Substitutions in a minibinder against proteasome assembly chaperone 2

The target is proteasome assembly chaperone 2 from [Candida] intermedia, possibly a single domain of it.

Target sequence: MPLDCLTGSVLVVPSISIANIPQLASDLLIHTLNFSKVDSLSDKYLYPFASPVDYTDKPSDGISLGLEVYYSKENNLTILHQRSPLMPGFAAAHVEEVLVPFIKEGKFNHVVFLSLSDAGLVEHIAPGGISIYTNEDILSDGLTKLHISESDIQPLAKSPGSGSKYEEALVKSLAASTNLSIFVSYVYEGDNFYDAQLLASKVAGVLNVFPKAWKTPVSWFGVYGDKPAPLAIEEGMYG

Starting minibinder: GATTRTLEAVDDDGDVVETVTTIARIVEDDGERYLDAIVTFSGDVDPDLLEEPKHIPGLEEARYDEENNELILRFRNRL

Predicted starting complex, target first:
């Protein structure tokens, strides 16, 4: 099996959520740590997506698709990078037909789902905080593979739930049989890049990895994305 | 070339509640390459669902064609 090299690694699964913070955090991890693309999964349940391959220093040839698998051997970390949202009504099918088979074949040590919650809905007042909810204390071996303070950990049942059908379906399918943690970033509207850096730092930190600086890929500030759109394009976009 | 997919969304009882057809192709227009996609819905479209695709990175055009119940997307995603 071509994915045997992923066995025992930690799998990061970002949600599609407010301002794409989990996607931005995945970009930081992929482009700052030593990652390679190792597979693409079925994207039939996502809105169509294709783009040129992203980069930090030198342009790279090829096309990125909506659902790709990235692996860092050095960090024993796998990221499922999702660049397009699920079409409505297909979350359960996507989890059952695409994610569950991949996770079973990959034999990951731990699955980390990156989620968000509105900080205004929580009784505490620490926006930018990241809480970890896990079932690992129910399964054997506990948290021996992740460097997480016991004071940061709560039972999986106490997760606020993002209202996401994707998160709900994934938890239902995995919680009884797989070490699963949900990392919840509590955010307000604001600086999405800062929040993404906090989330990426939390993921790296649980693997005992502390980058000195984050490498941002060109798509974040894009050669064309920081310039005003030409007038004709603006007038034609919404018809 | 063009790719066509038709998917059925079902409710908790297994009944089909929506059929979605996606047609996607690479096109060249004015010397630029695009990914064009048309997503056609069989039933009424929740207006909130029309806003989610507008957040896809690299999207240059999103238009809802109410007559044909189609979401029309164009990506020119050059880095």
């Amino acid at each position: 099996m071509p994915l045997d090299c992923l066995t025992g690694s930690v799998l990061v699964v970002p949600s599609i959520s407010i301002a794409n913070i989990p996607q931005l955090a995945s970009d930081l991890l992929i482009h700052t740590l030593n990652f390679s693309k190792v597979d693409s999964l079925s994207d039939k349940y996502l809105y169509p997506f294709a783009s040129p391959v992203d980069y930090t220093d030198k342009p790279s040839d090829g096309i990125s698709l909506g659902l790709e698998v990235y692996y860092s051997k050095e960090n024993n970390l796998t990221i499922l990078h999702q660049r397009s949202p699920l079409m409505p009504g297909f979350a359960a099918a996507h989890v059952e037909e695409v994610l569950v088979p991949f996770i079973k074949e990959g034999k990951f040590n731990h699955v980390v789902f990156l989620s968000l919650s509105d900080a205004g809905l929580v009784e505490h007042i620490a926006p930018g905080g990241i809480s970890i909810y896990t079932n690992e204390d129910i399964l054997s071996d506990g948290l021996t593979k992740l460097h997480i303070s016991e004071s940061d950990i709560q039972p999986l049942a106490k997760s606020p739930g993002s209202g996401s059908k994707y998160e709900e379906a994934l938890v239902k399918s995995l919680a009884a049989s797989t070490n699963l943690s949900i990392f919840v970033s509590y955010v307000y509207e604001g600086d999405n890049f800062y929040d993404a850096q906090l989330l990426a730092s939390k993921v790296a930190g649980v693997l005992n990895v502390f980058p000195k600086a984050w490498k941002t890929p060109v798509s974040w500030f894009g050669v064309y994305g920081d310039k005003p759109a030409p007038l004709a394009i603006e007038e034609g976009m919404y018809g | 070339g063009a790719t066509t997919r038709t998917l059925e969304a079902v409710d908790d009882d297994g009944d089909v509640v929506e059929t979605v057809t996606t047609i996607a192709r690479i096109v060249e227009d004015d010397g630029e390459r695009y990914l064009d996609a048309i997503v056609t819905f069989s039933g009424d479209v929740d207006p909130d669902l029309l806003e989610e695709p507008k957040h896809i990175p690299g999207l240059e055009e999103a238009r809802y064609d109410e007559e044909n119940n189609e979401l029309i997307l164009r990506f020119r995603n050059r880095l």

Every structure and binding outcome here is computed, and none is measured.

Round 1. The predicted effect of R76Y on binding is neutral. Position 76, in the binder's fifth strand, makes no lasting target contact as either arginine or tyrosine, which may explain the tolerance. The binder shifts and its Leu79 leaves the target's Pro52. The starting design remains the running best.

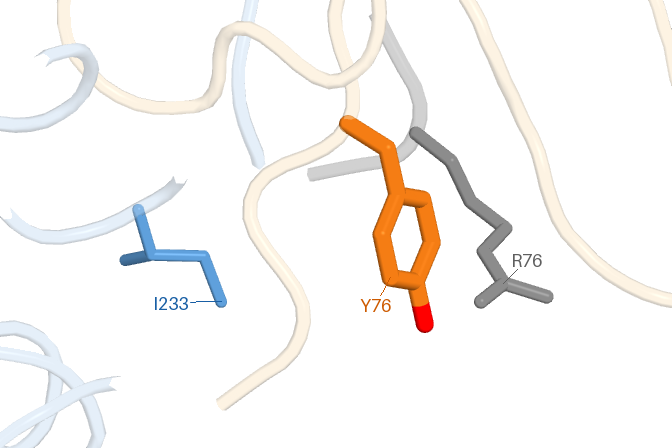
R76Y near the target's Ile233, with the old side chain in gray, the new one in orange and the target in blue. Here and below, any dashes link polar atoms that lie close in one sampled model; only those that persist from model to model count as bonds in the text.

Round 2. Relative to the running best, the variant with E8W, L35R and P53M is predicted to bind worse. Originally, the binder's Glu8 grazes the target's Phe90, Leu35 rests against Phe49 and Ala50, and Pro53 against Tyr47. The variant has no reliable placement. A charge at the nonpolar position 35 is a plausible cause, but the three changes cannot be separated.

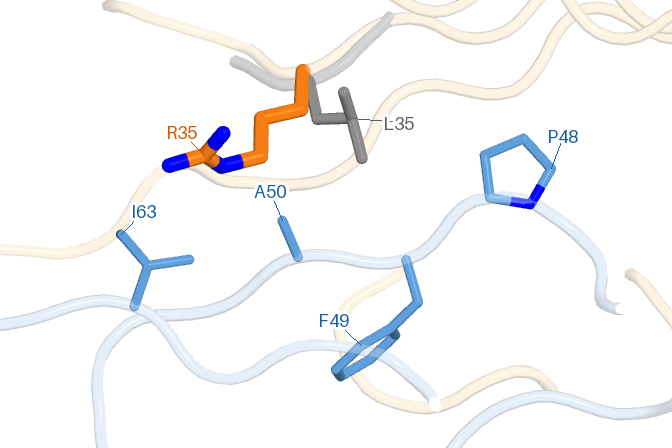
L35R laid onto the earlier pose, with the target's Pro48, Phe49, Ala50 and Ile63.

Round 3. On the matter of E61W, predicted binding is essentially unaffected. Neither side chain at this fourth-strand position holds a contact with the target. The binder moves, bringing its Thr3 and Arg5 against the target's Tyr238 without evident benefit, and the running best stands.

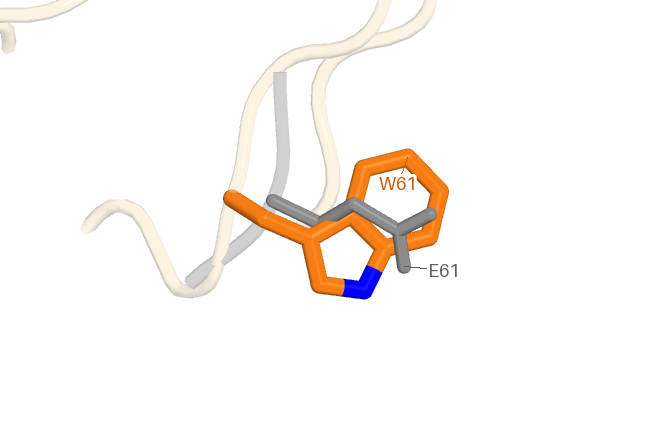
E61W, with the old binder laid onto the new pose and no target residue near enough to draw.

Round 4. Upon substitution with L7F and E61S, the complex is expected to form less readily. Leu7, in the binder's first strand, nestles against the target's Lys44, Tyr45 and Phe90, whereas the variant cannot be placed with confidence. Since position 61 lacks steady contacts and tolerates tryptophan, crowding by the phenylalanine ring is the likelier explanation, though it is not tested alone.

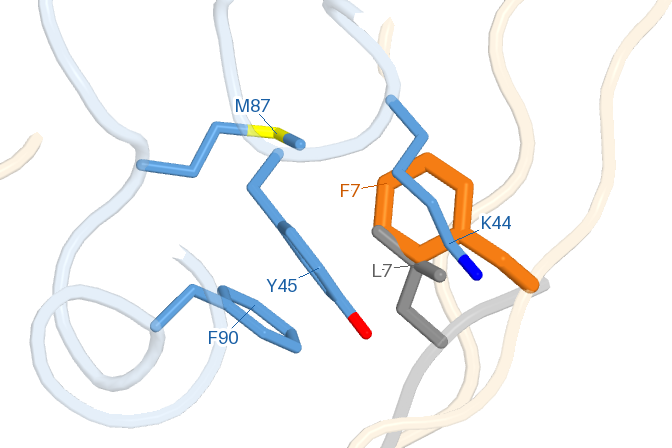
L7F among the target's Lys44, Tyr45, Met87 and Phe90.

Round 5. The thing to know about R5A with F75R is that the pair weakens the predicted interaction. The binder's Arg5 forms a salt bridge with the target's Asp43 and lies along Lys44, while Phe75 brushes Pro48 and Phe49. Alanine cannot form that bridge, and arginine brings charge toward a nonpolar patch. Either may explain why no dependable pose emerges.

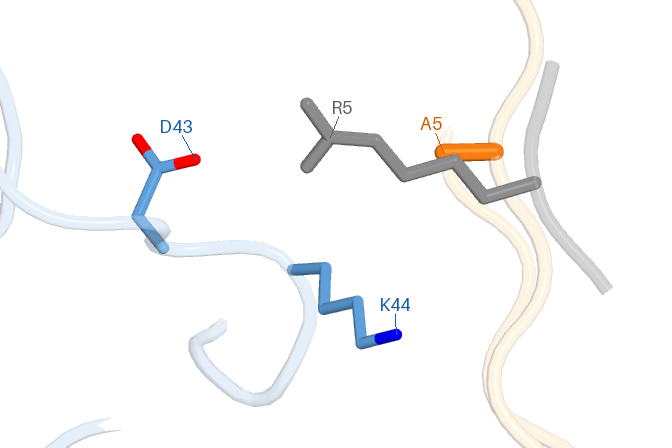
R5A laid onto the earlier pose, beside the target's Asp43 and Lys44.

Round 6. The computed effect of R5M, E52R and L79P together is detrimental. Methionine removes the charge that pairs with the target's Asp43. The binder's helix residue Glu52, which skims the target's Pro85 and Leu86, reverses charge, and its terminal Leu79, which touches Pro52, becomes rigid. The resulting pose is uncertain, and no single change can be blamed.

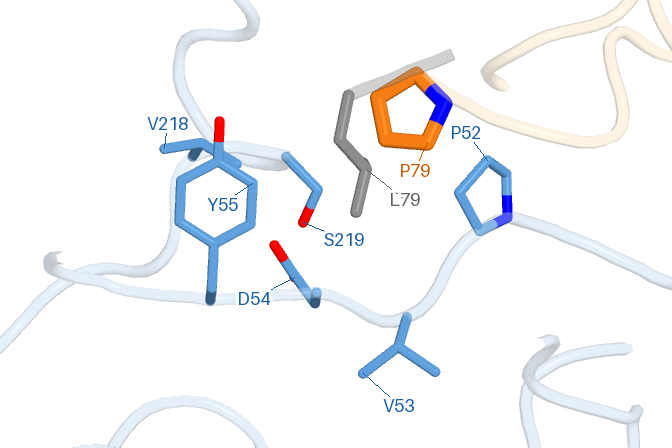
L79P laid onto the earlier pose, near the target's Pro52, Asp54 and Val218.

Round 7. Relative to the running best, the design with A9T and L79V is expected to bind worse. The binder's Ala9 sits against the target's Gly89 and Phe90, and Leu79 against Pro52. Both replacements branch close to the backbone, which could hinder a snug fit, and the variant finds no convincing pose.

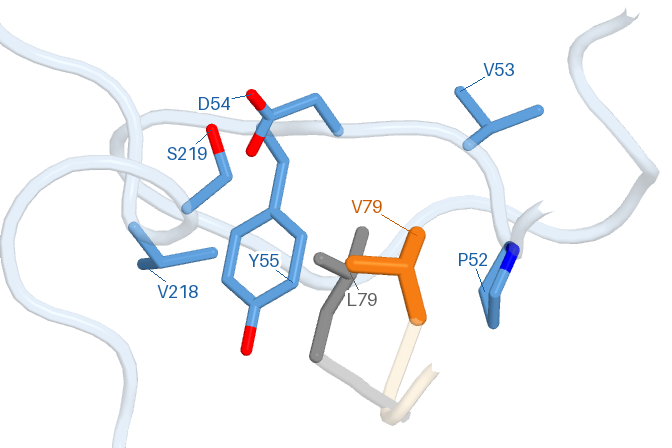
L79V laid onto the earlier pose, near the target's Pro52, Asp54 and Val218.

Round 8. On the matter of A9V, predicted binding suffers. This lone substitution replaces the small methyl group facing the target's Gly89 and Phe90, and confidence in the pose is lost. The space probably cannot accommodate branching, which would also fit the threonine result in round 7.

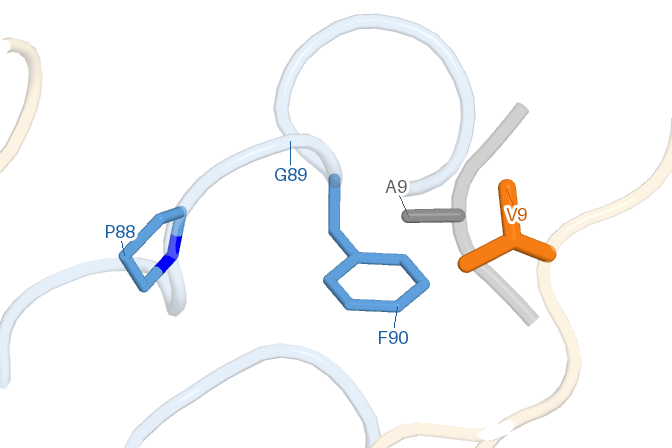
A9V beside the target's Pro88, Gly89 and Phe90.

Round 9. With L79T, the modelled complex forms about as readily. The binder shifts, and threonine does not keep leucine's contact with the target's Pro52. That contact therefore seems dispensable. The starting design is still the running best.

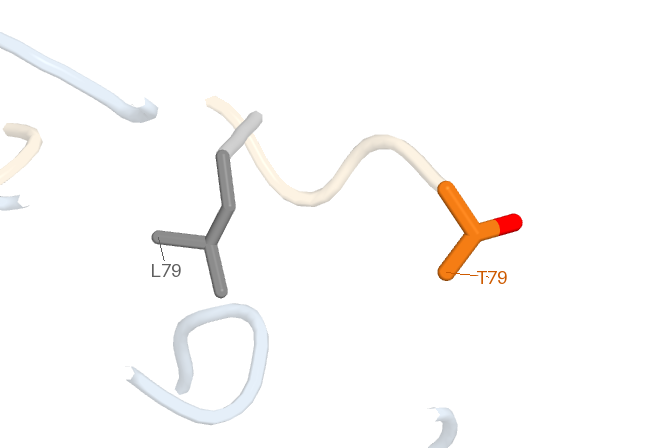
L79T, with the old binder laid onto the new pose and no target residue within drawing range.

Round 10. The thing to know about L71V is that it strengthens the predicted interaction. Both side chains, in the binder's fifth strand, touch the target's Tyr47, but the shorter valine may let the sheet settle differently. The binder's Phe41 now meets Tyr47, and Val39 and Phe75 meet Pro48. Meanwhile Ala24 leaves Pro48, Leu79 leaves Pro52, and the salt bridge from Arg5 to Asp43 disappears, so it is apparently not essential. This variant becomes the running best.

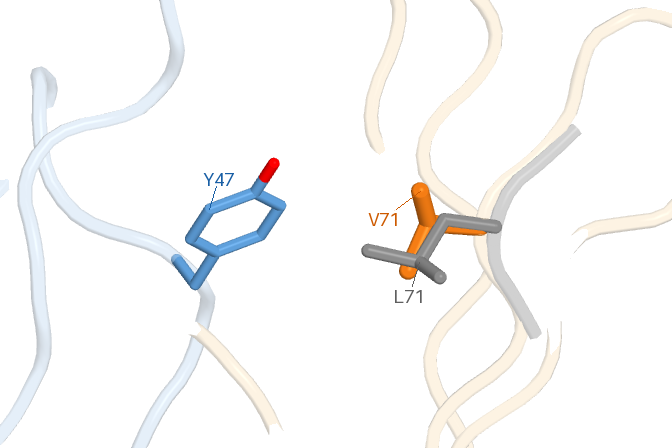
L71V beside the target's Tyr47, with the old binder laid onto the new pose.

Round 11. The predicted effect of F41Y is strongly detrimental. Phe41, in the binder's third strand, fits against the target's Tyr47 and Pro88, while the tyrosine variant has no trustworthy pose. The only addition is a hydroxyl, which presumably lacks room or a hydrogen-bond partner here.

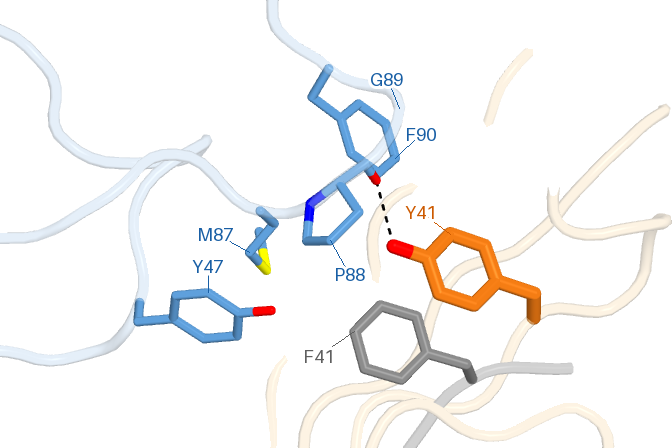
F41Y among the target's Tyr47, Met87, Pro88, Gly89 and Phe90.

Round 12. Relative to the running best, the variant with A37V and L49N is predicted to bind far worse. The binder's Ala37 lies against the target's Pro48, and Leu49, in the helix, against Pro88. After substitution the placement is unreliable. Valine may crowd one proline and polar asparagine may poorly suit the other, but their shares are unknown.

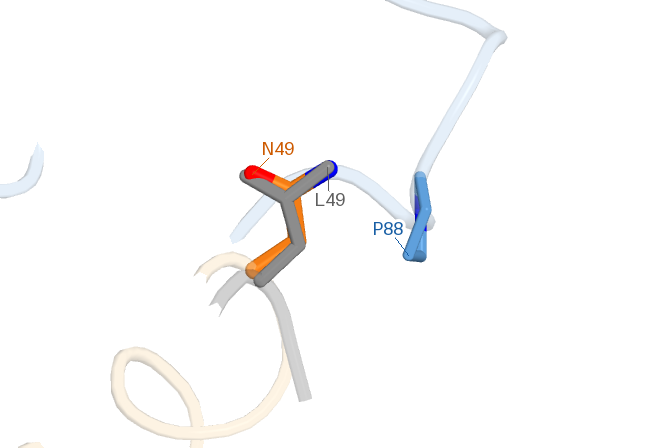
L49N beside the target's Pro88.

Round 13. On the matter of L59I with L79P, computed binding improves greatly. Loop position 59 has no steady target contact before or after. Leu79 only skirts the target's Gly225 and Asp226, whereas proline settles against Pro52, Asp54 and Val218. As the binder shifts, its Ile26 reaches the target's Ile233 and its Ala9 leaves Gly89. Proline may steady the terminus, but it also appears in the weaker variant of round 6, and neither substitution is isolated. Both enter the running best.

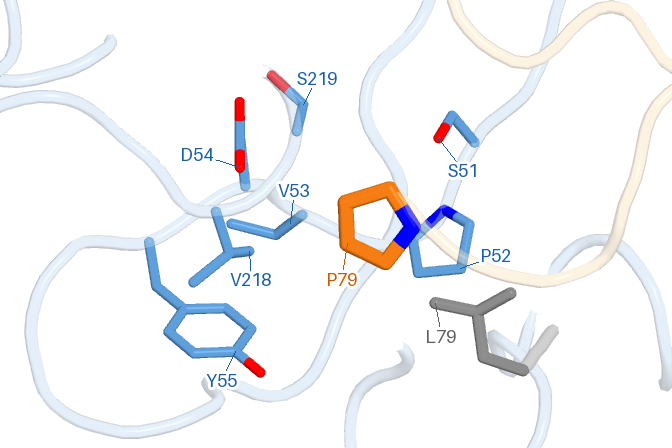
L79P near the target's Pro52, Asp54 and Val218, with the old binder laid onto the new pose.

Round 14. Upon substitution with E18M, H55Y and P79I, the complex is predicted to form more readily. The binder's position 18 trades a glancing contact with the target's Phe90 for one with Pro88. Tyr55, like histidine before it, leans on the target's Ile18 and makes a backbone hydrogen bond to Asn20. Ile79 keeps none of proline's contacts. The binder's Ala9 regains Gly89, while Thr3 leaves Tyr238 and Arg33 loses a salt bridge to Glu234. These contacts do not explain the gain. All three substitutions join the running best.

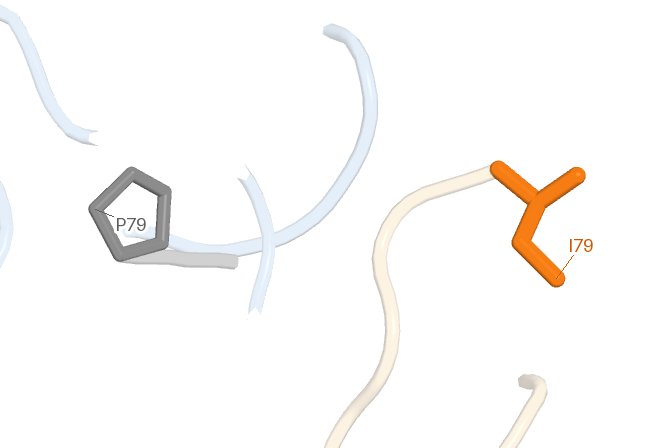
P79I, with the old binder laid onto the new pose and no target residue close enough to show.

Round 15. The thing to know about L50E is that it strengthens the modelled interaction. Leu50, in the binder's helix, only grazes the target's Tyr47, and glutamate makes no lasting contact, so the benefit is probably indirect. In the shifted pose, the binder's Ile56 and Phe75 gain Tyr47 and Ile79 gains Ala50, while Thr22 loses Pro48, Leu35 loses Phe49 and Val39 loses Tyr47. The substitution is kept.

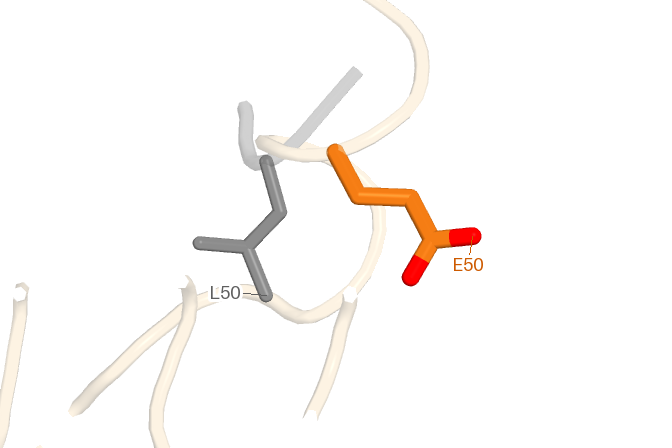
L50E, with the old binder laid onto the new pose and no target residue near enough to draw.

The best design overall is that of round 15, carrying E18M, L50E, H55Y, L59I, L71V and L79I. It has a confidently modelled interface and is predicted to bind far better than the start.

Final sequence: GATTRTLEAVDDDGDVVMTVTTIARIVEDDGERYLDAIVTFSGDVDPDLEEEPKYIPGIEEARYDEENNEVILRFRNRI

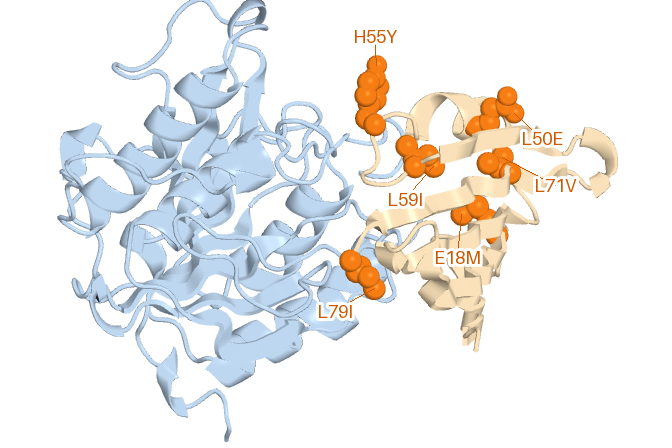
The final complex, with the target in pale blue, the binder in pale orange and side chains that differ from the start as orange spheres.

The predictions favor a closely fitted, mostly nonpolar surface against the target's loops, especially Tyr47 to Ala50 and Pro85 to Phe90. The binder's Phe41, Ile56, Leu73 and Phe75 gather around Tyr47, with Ala37, Val39 and Phe75 on Pro48, Pro57 on Phe49 and Leu35 on Ala50. Its Phe41 and Leu49 cover Pro88, and Leu7, Ala9 and Val20 cover Phe90. At the edges, Arg5 lies along the target's Lys44, Arg78 hydrogen-bonds to the backbone of Tyr224, and Ile79 touches Ala50 and Ile63.

The clearest predicted preferences, from single substitutions, are a small alanine at binder position 9, phenylalanine rather than tyrosine at 41, valine over leucine at 71 and glutamate over leucine at 50. Positions 61, 76 and 79 appear more forgiving. Combined substitutions suggest, less firmly, avoiding extra bulk at 7 and 37, and polar or charged side chains at 35, 49 and 75.